Swapping residues in a minibinder against a CopG family protein

The target is a CopG family ribbon-helix-helix protein from the Rhizobium/Agrobacterium group.

Target sequence: MHLAENDNAATLTLVTNEETVARYRALRKQLDVESDAELVDLALEARDHSSLRTAANATQTKMATSLSLTLPRETLATLAEERMRTGKSYEETIREALRMLASLALSEPAFTAIELAS

Starting binder sequence: SRILELVREILREIDGLSEEEIEEGLARRLREAARAADSPADEASVRWLAFVYQSFVNTRDVNGTKFLLRKLAEKIAR

The predicted pose of the binder on its target:
């Protein structure tokens, strides 16, 4: 984890898997969010409001891909509190939150495009 | 805005609807939103609402659907 910071925000560099980076980029585009903070905060909040149970995927890919996020102090404090409470790293917490949000927000668009046209 | 009102309508009634009624109400309002959209911001809102619809179809997660609708309403209202 590498921090480059000013008084109100820092850049968090996570080493994660390709799936998480792809999810991040797809969610960024799909939800039209304006900042890393907006997406991360949305993902963290989604965990509290979803009835979905994320089943553990048996297959894990290599943790070799970097994702850099510029996050405000408040978001970093939330991650730190989660780390103290759960023992999970920032990468793990964000990865799981993005997966939960993706299960809600990223869907095959085939129904929507056809139905709108009719 | 028209799309904001459509989102608020479903939020007001969703707790009293069956899953079938929620799906139908989302689909109807998505079509109405698409017809009403007349700006890039409106088009982005329609895309978001489409994913809320798709999410509900796939998950039947009423709480997750409400969460996404509330966040969409907040985003439009900004």

All structures and binding effects described here are computed, not measured.

Mutant 1. The binder's alanine 44 goes to leucine, tyrosine 53 to arginine and phenylalanine 67 to serine. Ala44 touches target Asp32, Tyr53 has no steady partner, and Phe67 lies against target Leu42, Glu45, Ala46 and His49. With these swaps, the binder likely ranks far below the starting design, which remains the working design. No reliable bound structure emerges, perhaps because serine cannot cover the ring's broad patch.

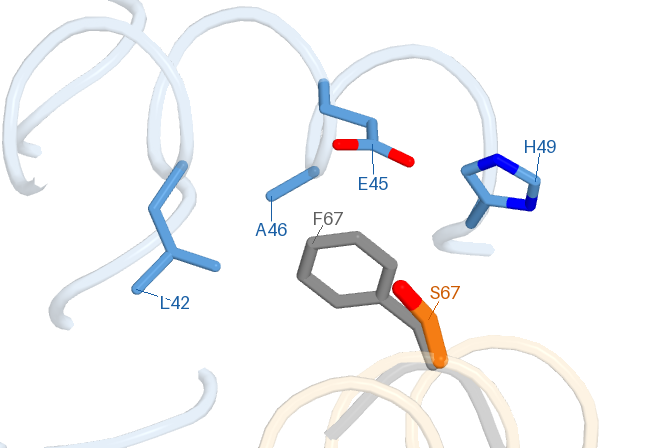
Phenylalanine 67 to serine, overlaid on the earlier pose near target Leu42, Glu45, Ala46 and His49, with the old side chain gray, the new orange and the target blue. These views use one predicted model apiece and draw its polar contacts as dashes; a bond that most other predictions lack is treated as absent in the text.

Mutant 2. Isoleucine 10 goes to leucine, tryptophan 48 to tyrosine and glycine 64 to leucine. Ile10 makes no lasting target contact, Trp48 rests on target Leu31, and Gly64 shares a backbone hydrogen bond with target His49. Predicted affinity improves greatly, and this becomes the working design. Tyr48 keeps the same partner, while Leu64 meets target Ala46, His49 and Leu104. The binder shifts, giving up some hydrogen bonds as its Phe51 reaches target Leu27 and Leu101. Extra nonpolar burial plausibly helps, though no swap is isolated.

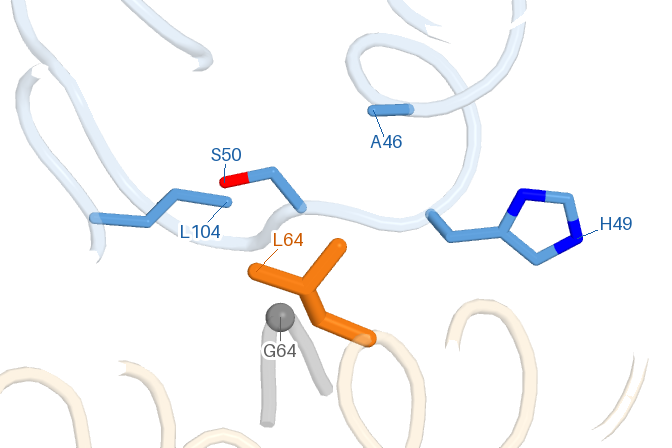
Glycine 64 to leucine, with target Ala46, His49, Ser50 and Leu104.

Mutant 3. Aspartate 61 goes to leucine, lysine 71 to tyrosine and lysine 75 to asparagine. Asp61 hydrogen-bonds to target Ser51, while Lys71 and Lys75 form salt bridges with target Glu45 and Glu38, respectively. In the model, these changes severely impair binding and are dropped. The binder's placement becomes uncertain, probably because the replacements lack the charges that suit those partners.

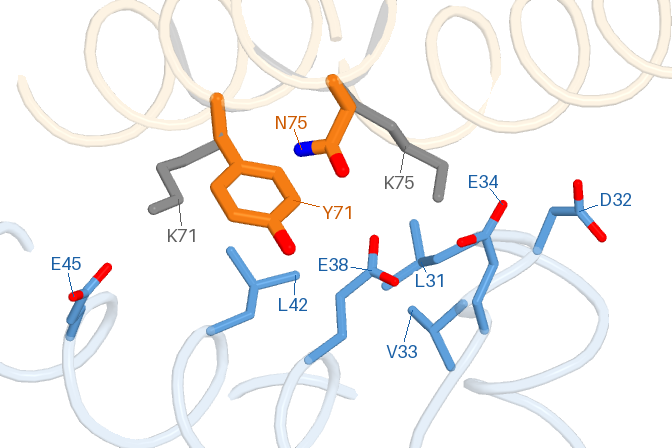
Lysine 71 to tyrosine and lysine 75 to asparagine, overlaid on the earlier pose near target Glu38, Leu42 and Glu45.

Mutant 4. Tyrosine 48 goes to methionine, threonine 59 to leucine and phenylalanine 67 to histidine. The originals touch target Leu31, Leu52 and the patch around Ala46, respectively. This binder likely ranks far below the working design, with no dependable docking. Histidine, like serine earlier, is more polar than phenylalanine and may suit that patch poorly.

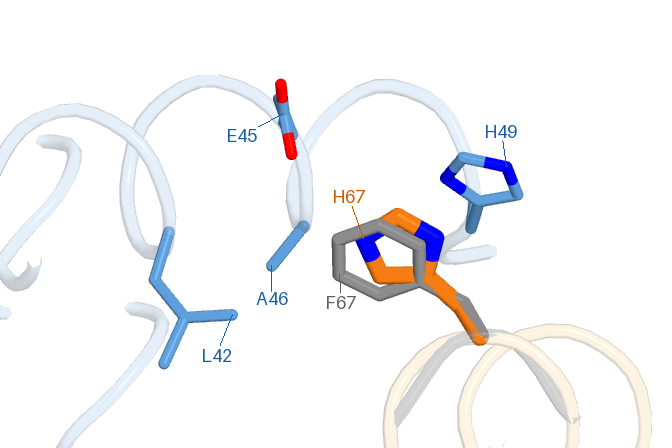
Phenylalanine 67 to histidine, overlaid on the earlier pose near target Leu42, Glu45, Ala46 and His49.

Mutant 5. Alanine 50 goes to histidine, phenylalanine 51 to tyrosine and leucine 64 to glycine. Ala50 grazes target Gln30, Phe51 sits among target Leu27, Gln30, Leu31, Leu101, Leu104 and Ala105, and Leu64 also reaches target Leu104. Computed affinity declines steeply. The binder shifts, Tyr51 retains only target Gln30, and Gly64 regains its backbone bond but loses leucine's packing. A hydroxyl may be unwelcome among the target's leucines, although the reversal at 64 could also explain the decline.

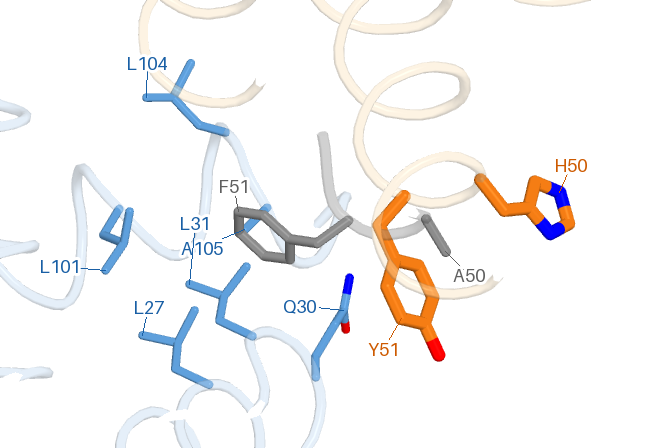
Phenylalanine 51 to tyrosine and alanine 50 to histidine, with target Leu27, Gln30, Leu31 and Leu101.

Mutant 6. Tyrosine 48 goes to leucine, aspartate 61 to asparagine and lysine 75 to histidine. The originals engage target Leu31, Ser51 and Glu38, respectively, and Lys75 also hydrogen-bonds to the backbone of target Asp32. The swaps are predicted to impair binding heavily, and no convincing complex forms. Shorter and mostly neutral, histidine probably cannot replace lysine's salt bridge.

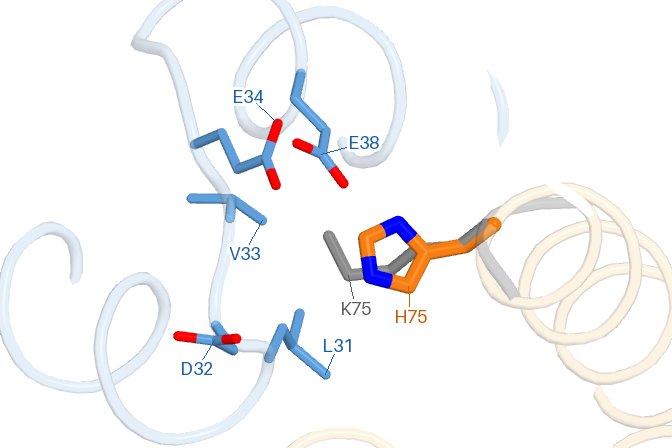
Lysine 75 to histidine, overlaid on the earlier pose near target Asp32 and Glu38.

Mutant 7. Tyrosine 48 goes to leucine, leucine 68 to tyrosine and lysine 75 to asparagine. Tyr48 covers target Leu31, Leu68 brushes target Leu42 and Leu104, and Lys75 pairs with target Glu38. The binder likely ranks well below the working design, and its position is unresolved. Crowding at 68 could compound the loss of charge at 75.

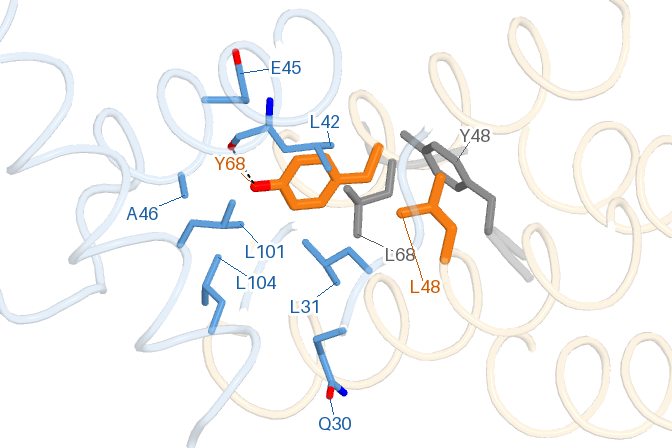
Leucine 68 to tyrosine and tyrosine 48 to leucine, with target Leu31, Leu42 and Leu104.

Mutant 8. Alanine 50 goes to methionine, phenylalanine 51 to alanine and serine 55 to valine. Ala50 skims target Gln30, Phe51 fills the leucine-lined pocket, and Ser55 touches target Leu104. Predicted affinity falls sharply. Met50 gains nothing, and although Val55 adds target Ala105, Ala51 only grazes target Gln30, Leu31 and Ala105. The emptied pocket is the likeliest cost.

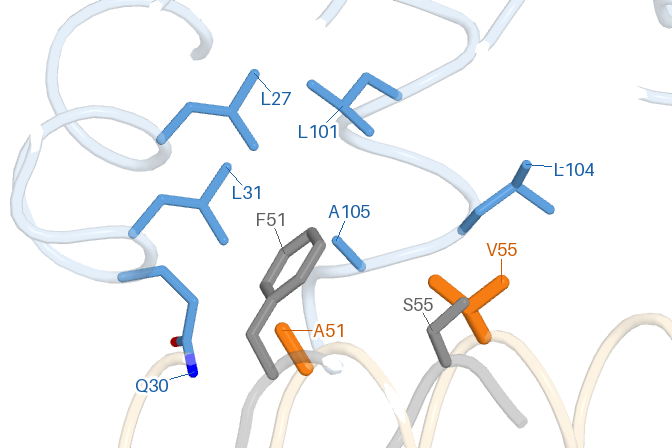
Phenylalanine 51 to alanine and serine 55 to valine, with target Leu27, Leu31, Leu101, Leu104 and Ala105.

Mutant 9. Arginine 47 goes to proline, aspartate 61 to methionine and leucine 68 to tryptophan. Arg47 bonds with target Lys29, Gln30 and Asp32, Asp61 holds target Ser51, and Leu68 lightly contacts target Leu42 and Leu104. These changes greatly weaken modelled binding, leaving no trustworthy pose. Proline may disrupt the binder's third helix, methionine cannot match aspartate's hydrogen bonding, and tryptophan may be too bulky.

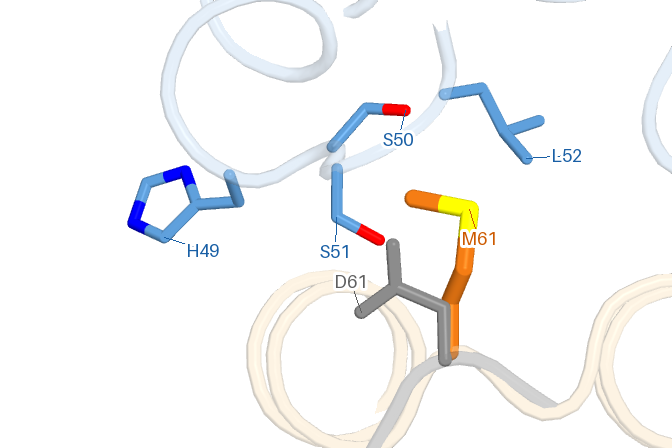
Aspartate 61 to methionine, overlaid on the earlier pose near target Ser50, Ser51 and Leu52.

Mutant 10. Tyrosine 48 goes to arginine, serine 55 to threonine and aspartate 61 to histidine. The originals meet target Leu31, Leu104 and Ser51, respectively. The binder likely ranks far beneath the working design and finds no clear seat. Every replacement of Asp61 has accompanied this result, suggesting that a small carboxylate suits the target's serine loop, though other swaps always came with it.

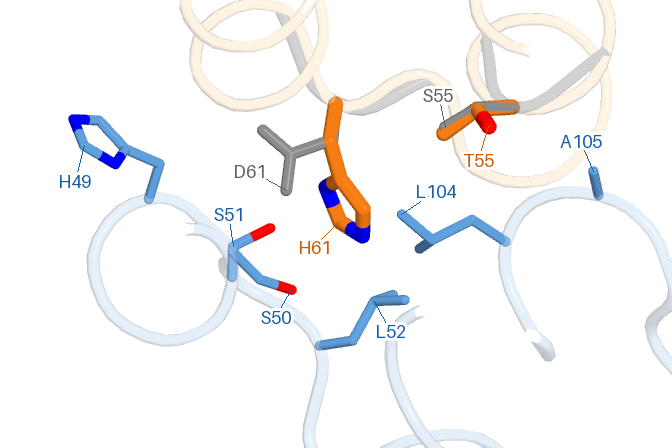
Aspartate 61 to histidine and serine 55 to threonine, overlaid on the earlier pose near target Ser51 and Leu104.

Mutant 11. Leucine 6 goes to arginine, glycine 25 to alanine and alanine 34 to glutamine. None steadily touches the target. Predicted affinity improves, and this becomes the working design. The new residues also stay clear of the target, and Leu64 loses target Ala46, so contacts do not explain the gain. Alanine favors helices more than glycine does and might steady the binder's second helix.

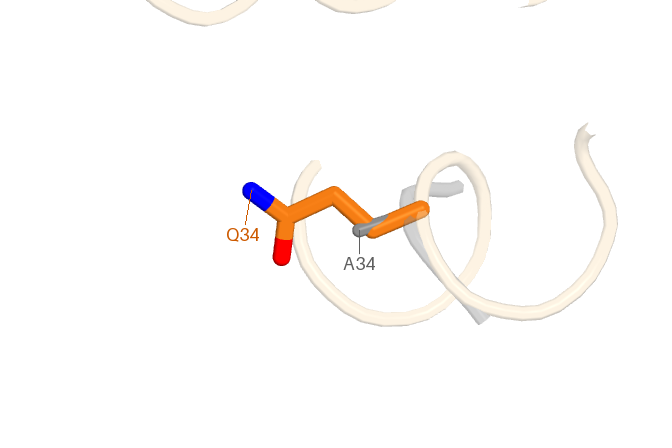
Alanine 34 to glutamine, with no target residue near enough to draw.

Mutant 12. Alanine 50 goes to glutamate, glutamine 54 to arginine and valine 57 to glutamate. Ala50 grazes target Gln30, Gln54 leans on target Ala105, and Val57 has no regular partner. The changes leave predicted binding about the same and are not kept. Arg54 adds a hydrogen bond to the backbone of target Ala105, but such a bond may gain little if it competes with water.

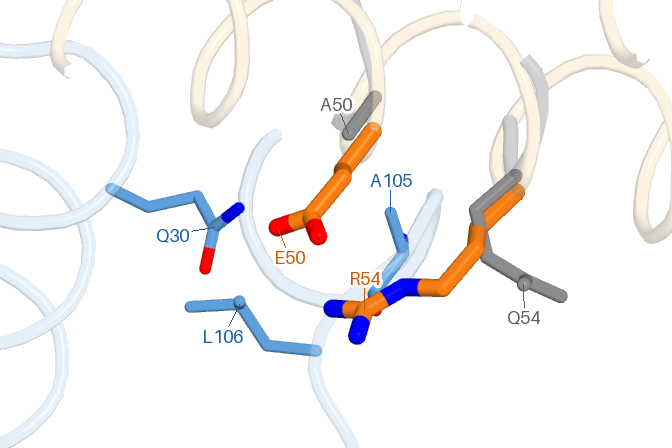
Glutamine 54 to arginine and alanine 50 to glutamate, with target Gln30, Ala105 and Leu106.

Mutant 13. Phenylalanine 51, lysine 71 and lysine 75 all go to asparagine. Phe51 occupies its pocket, now also reaching target Leu106, and the lysines pair with target Glu45 and Glu38. This binder likely ranks far below the working design, with no credible arrangement on the target. Small, neutral, polar asparagine presumably supplies neither nonpolar bulk nor salt bridges.

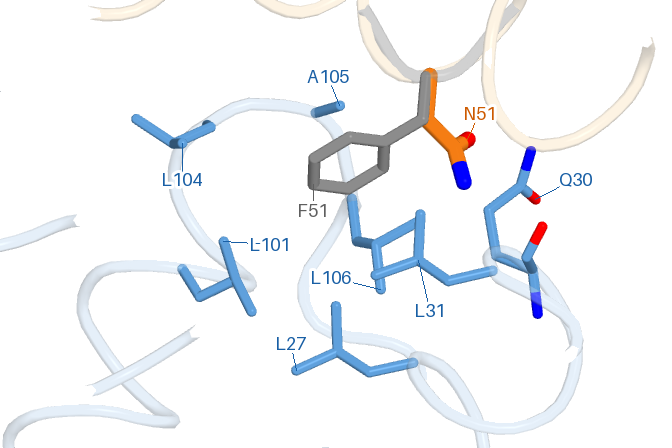
Phenylalanine 51 to asparagine, overlaid on the earlier pose near target Leu27, Leu31, Leu101, Leu104 and Leu106.

Mutant 14. Tyrosine 48 goes to leucine, leucine 64 to phenylalanine and arginine 70 to glutamine. Tyr48 rests on target Leu31, Leu64 now touches target Ser50 and Leu104, and Arg70 skims target His49. Computed affinity drops greatly. Leu48 keeps its partner and Phe64 adds target Ala46 and His49, but Gln70 loses touch, Phe51 loses target Leu27, and Ser55 loses target Leu104. A larger ring at 64 may gain local contacts at the expense of the overall fit.

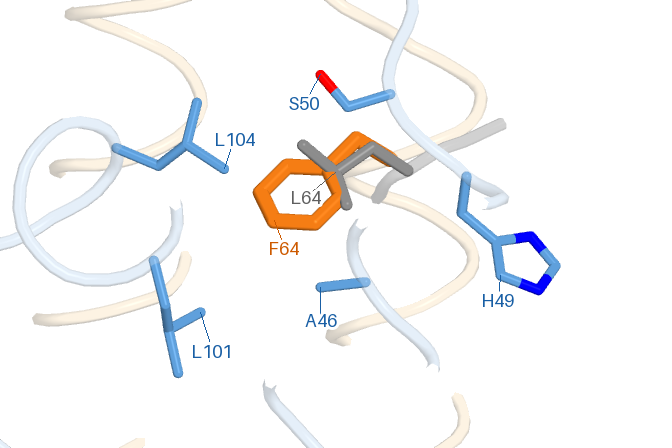
Leucine 64 to phenylalanine, with target Ala46, His49, Ser50 and Leu104.

Mutant 15. Tyrosine 48 goes to leucine, serine 55 to alanine and asparagine 58 to serine. Tyr48 contacts target Leu31, Ser55 touches target Leu104, and Asn58 hydrogen-bonds to that residue's backbone. The swaps are expected to impair binding severely. Leu48 and Ala55 keep their partners, but the shorter Ser58 loses its bond. Phe51 again leaves target Leu27, hinting that a ring at 48 helps seat it.

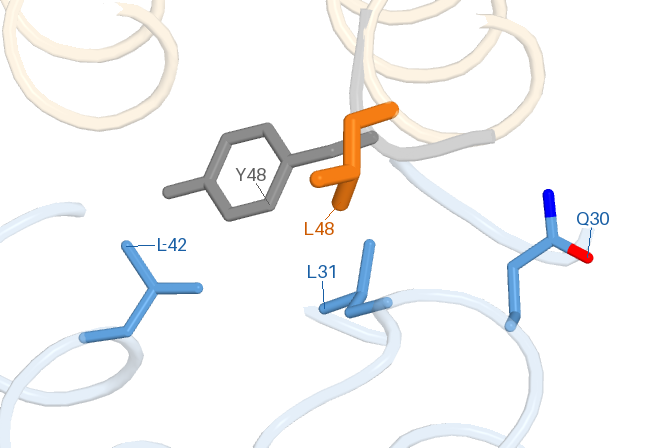
Tyrosine 48 to leucine, with target Gln30, Leu31 and Leu42.

Mutant 16. Arginine 8 goes to glutamate, alanine 50 to glycine and valine 57 to glutamate. Only Ala50 meets the target, lightly, at Gln30. The binder likely ranks below the working design, and none of the new residues holds a target contact. Glu57 appeared harmless in mutant 12, so helix loosening by Gly50 or the charge reversal at 8 seems the likelier cause.

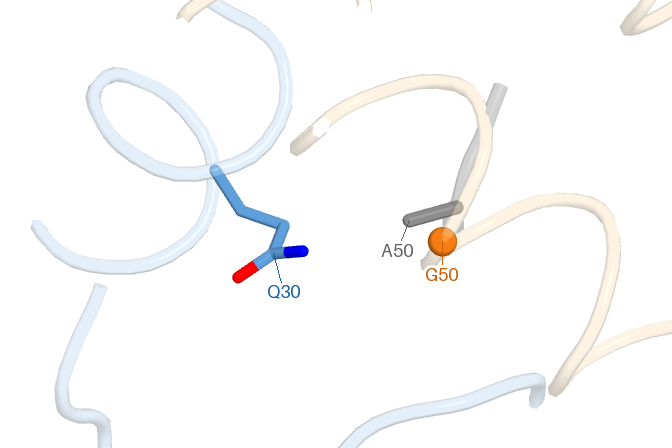
Alanine 50 to glycine, with target Gln30.

The best design is mutant 11, which also carries the swaps of mutant 2 and is predicted to bind far better than the start.

Final binder sequence: SRILERVRELLREIDGLSEEEIEEALARRLREAQRAADSPADEASVRYLAFVYQSFVNTRDVNLTKFLLRKLAEKIAR

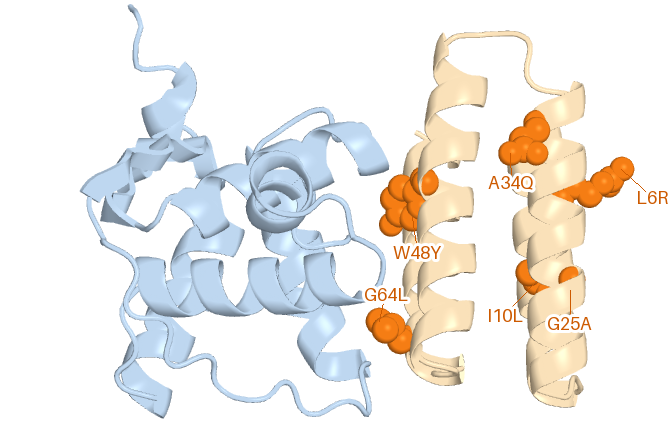
The final complex, with the target pale blue, the binder pale orange and side chains that differ from the start as orange spheres.

The predictions favor a nonpolar center on the binder: Phe51 among target Leu27, Leu31, Leu101 and Leu104, an aromatic residue at 48 against target Leu31, Leu64 beside target Leu104, and Phe67 across target Leu42, Glu45, Ala46 and His49. Around it they favor matched polar partners: Arg47 for target Asp32, Asn58 for the backbone of target Leu104, Asp61 for target Ser51, and Lys71 and Lys75 for target Glu45 and Glu38.

They disfavor small or more polar residues at binder positions 51 and 67, large rings at 64 and 68, removal of those paired charges, and proline or glycine within the contacting helices. Because the swaps always came in groups, each preference remains an inference.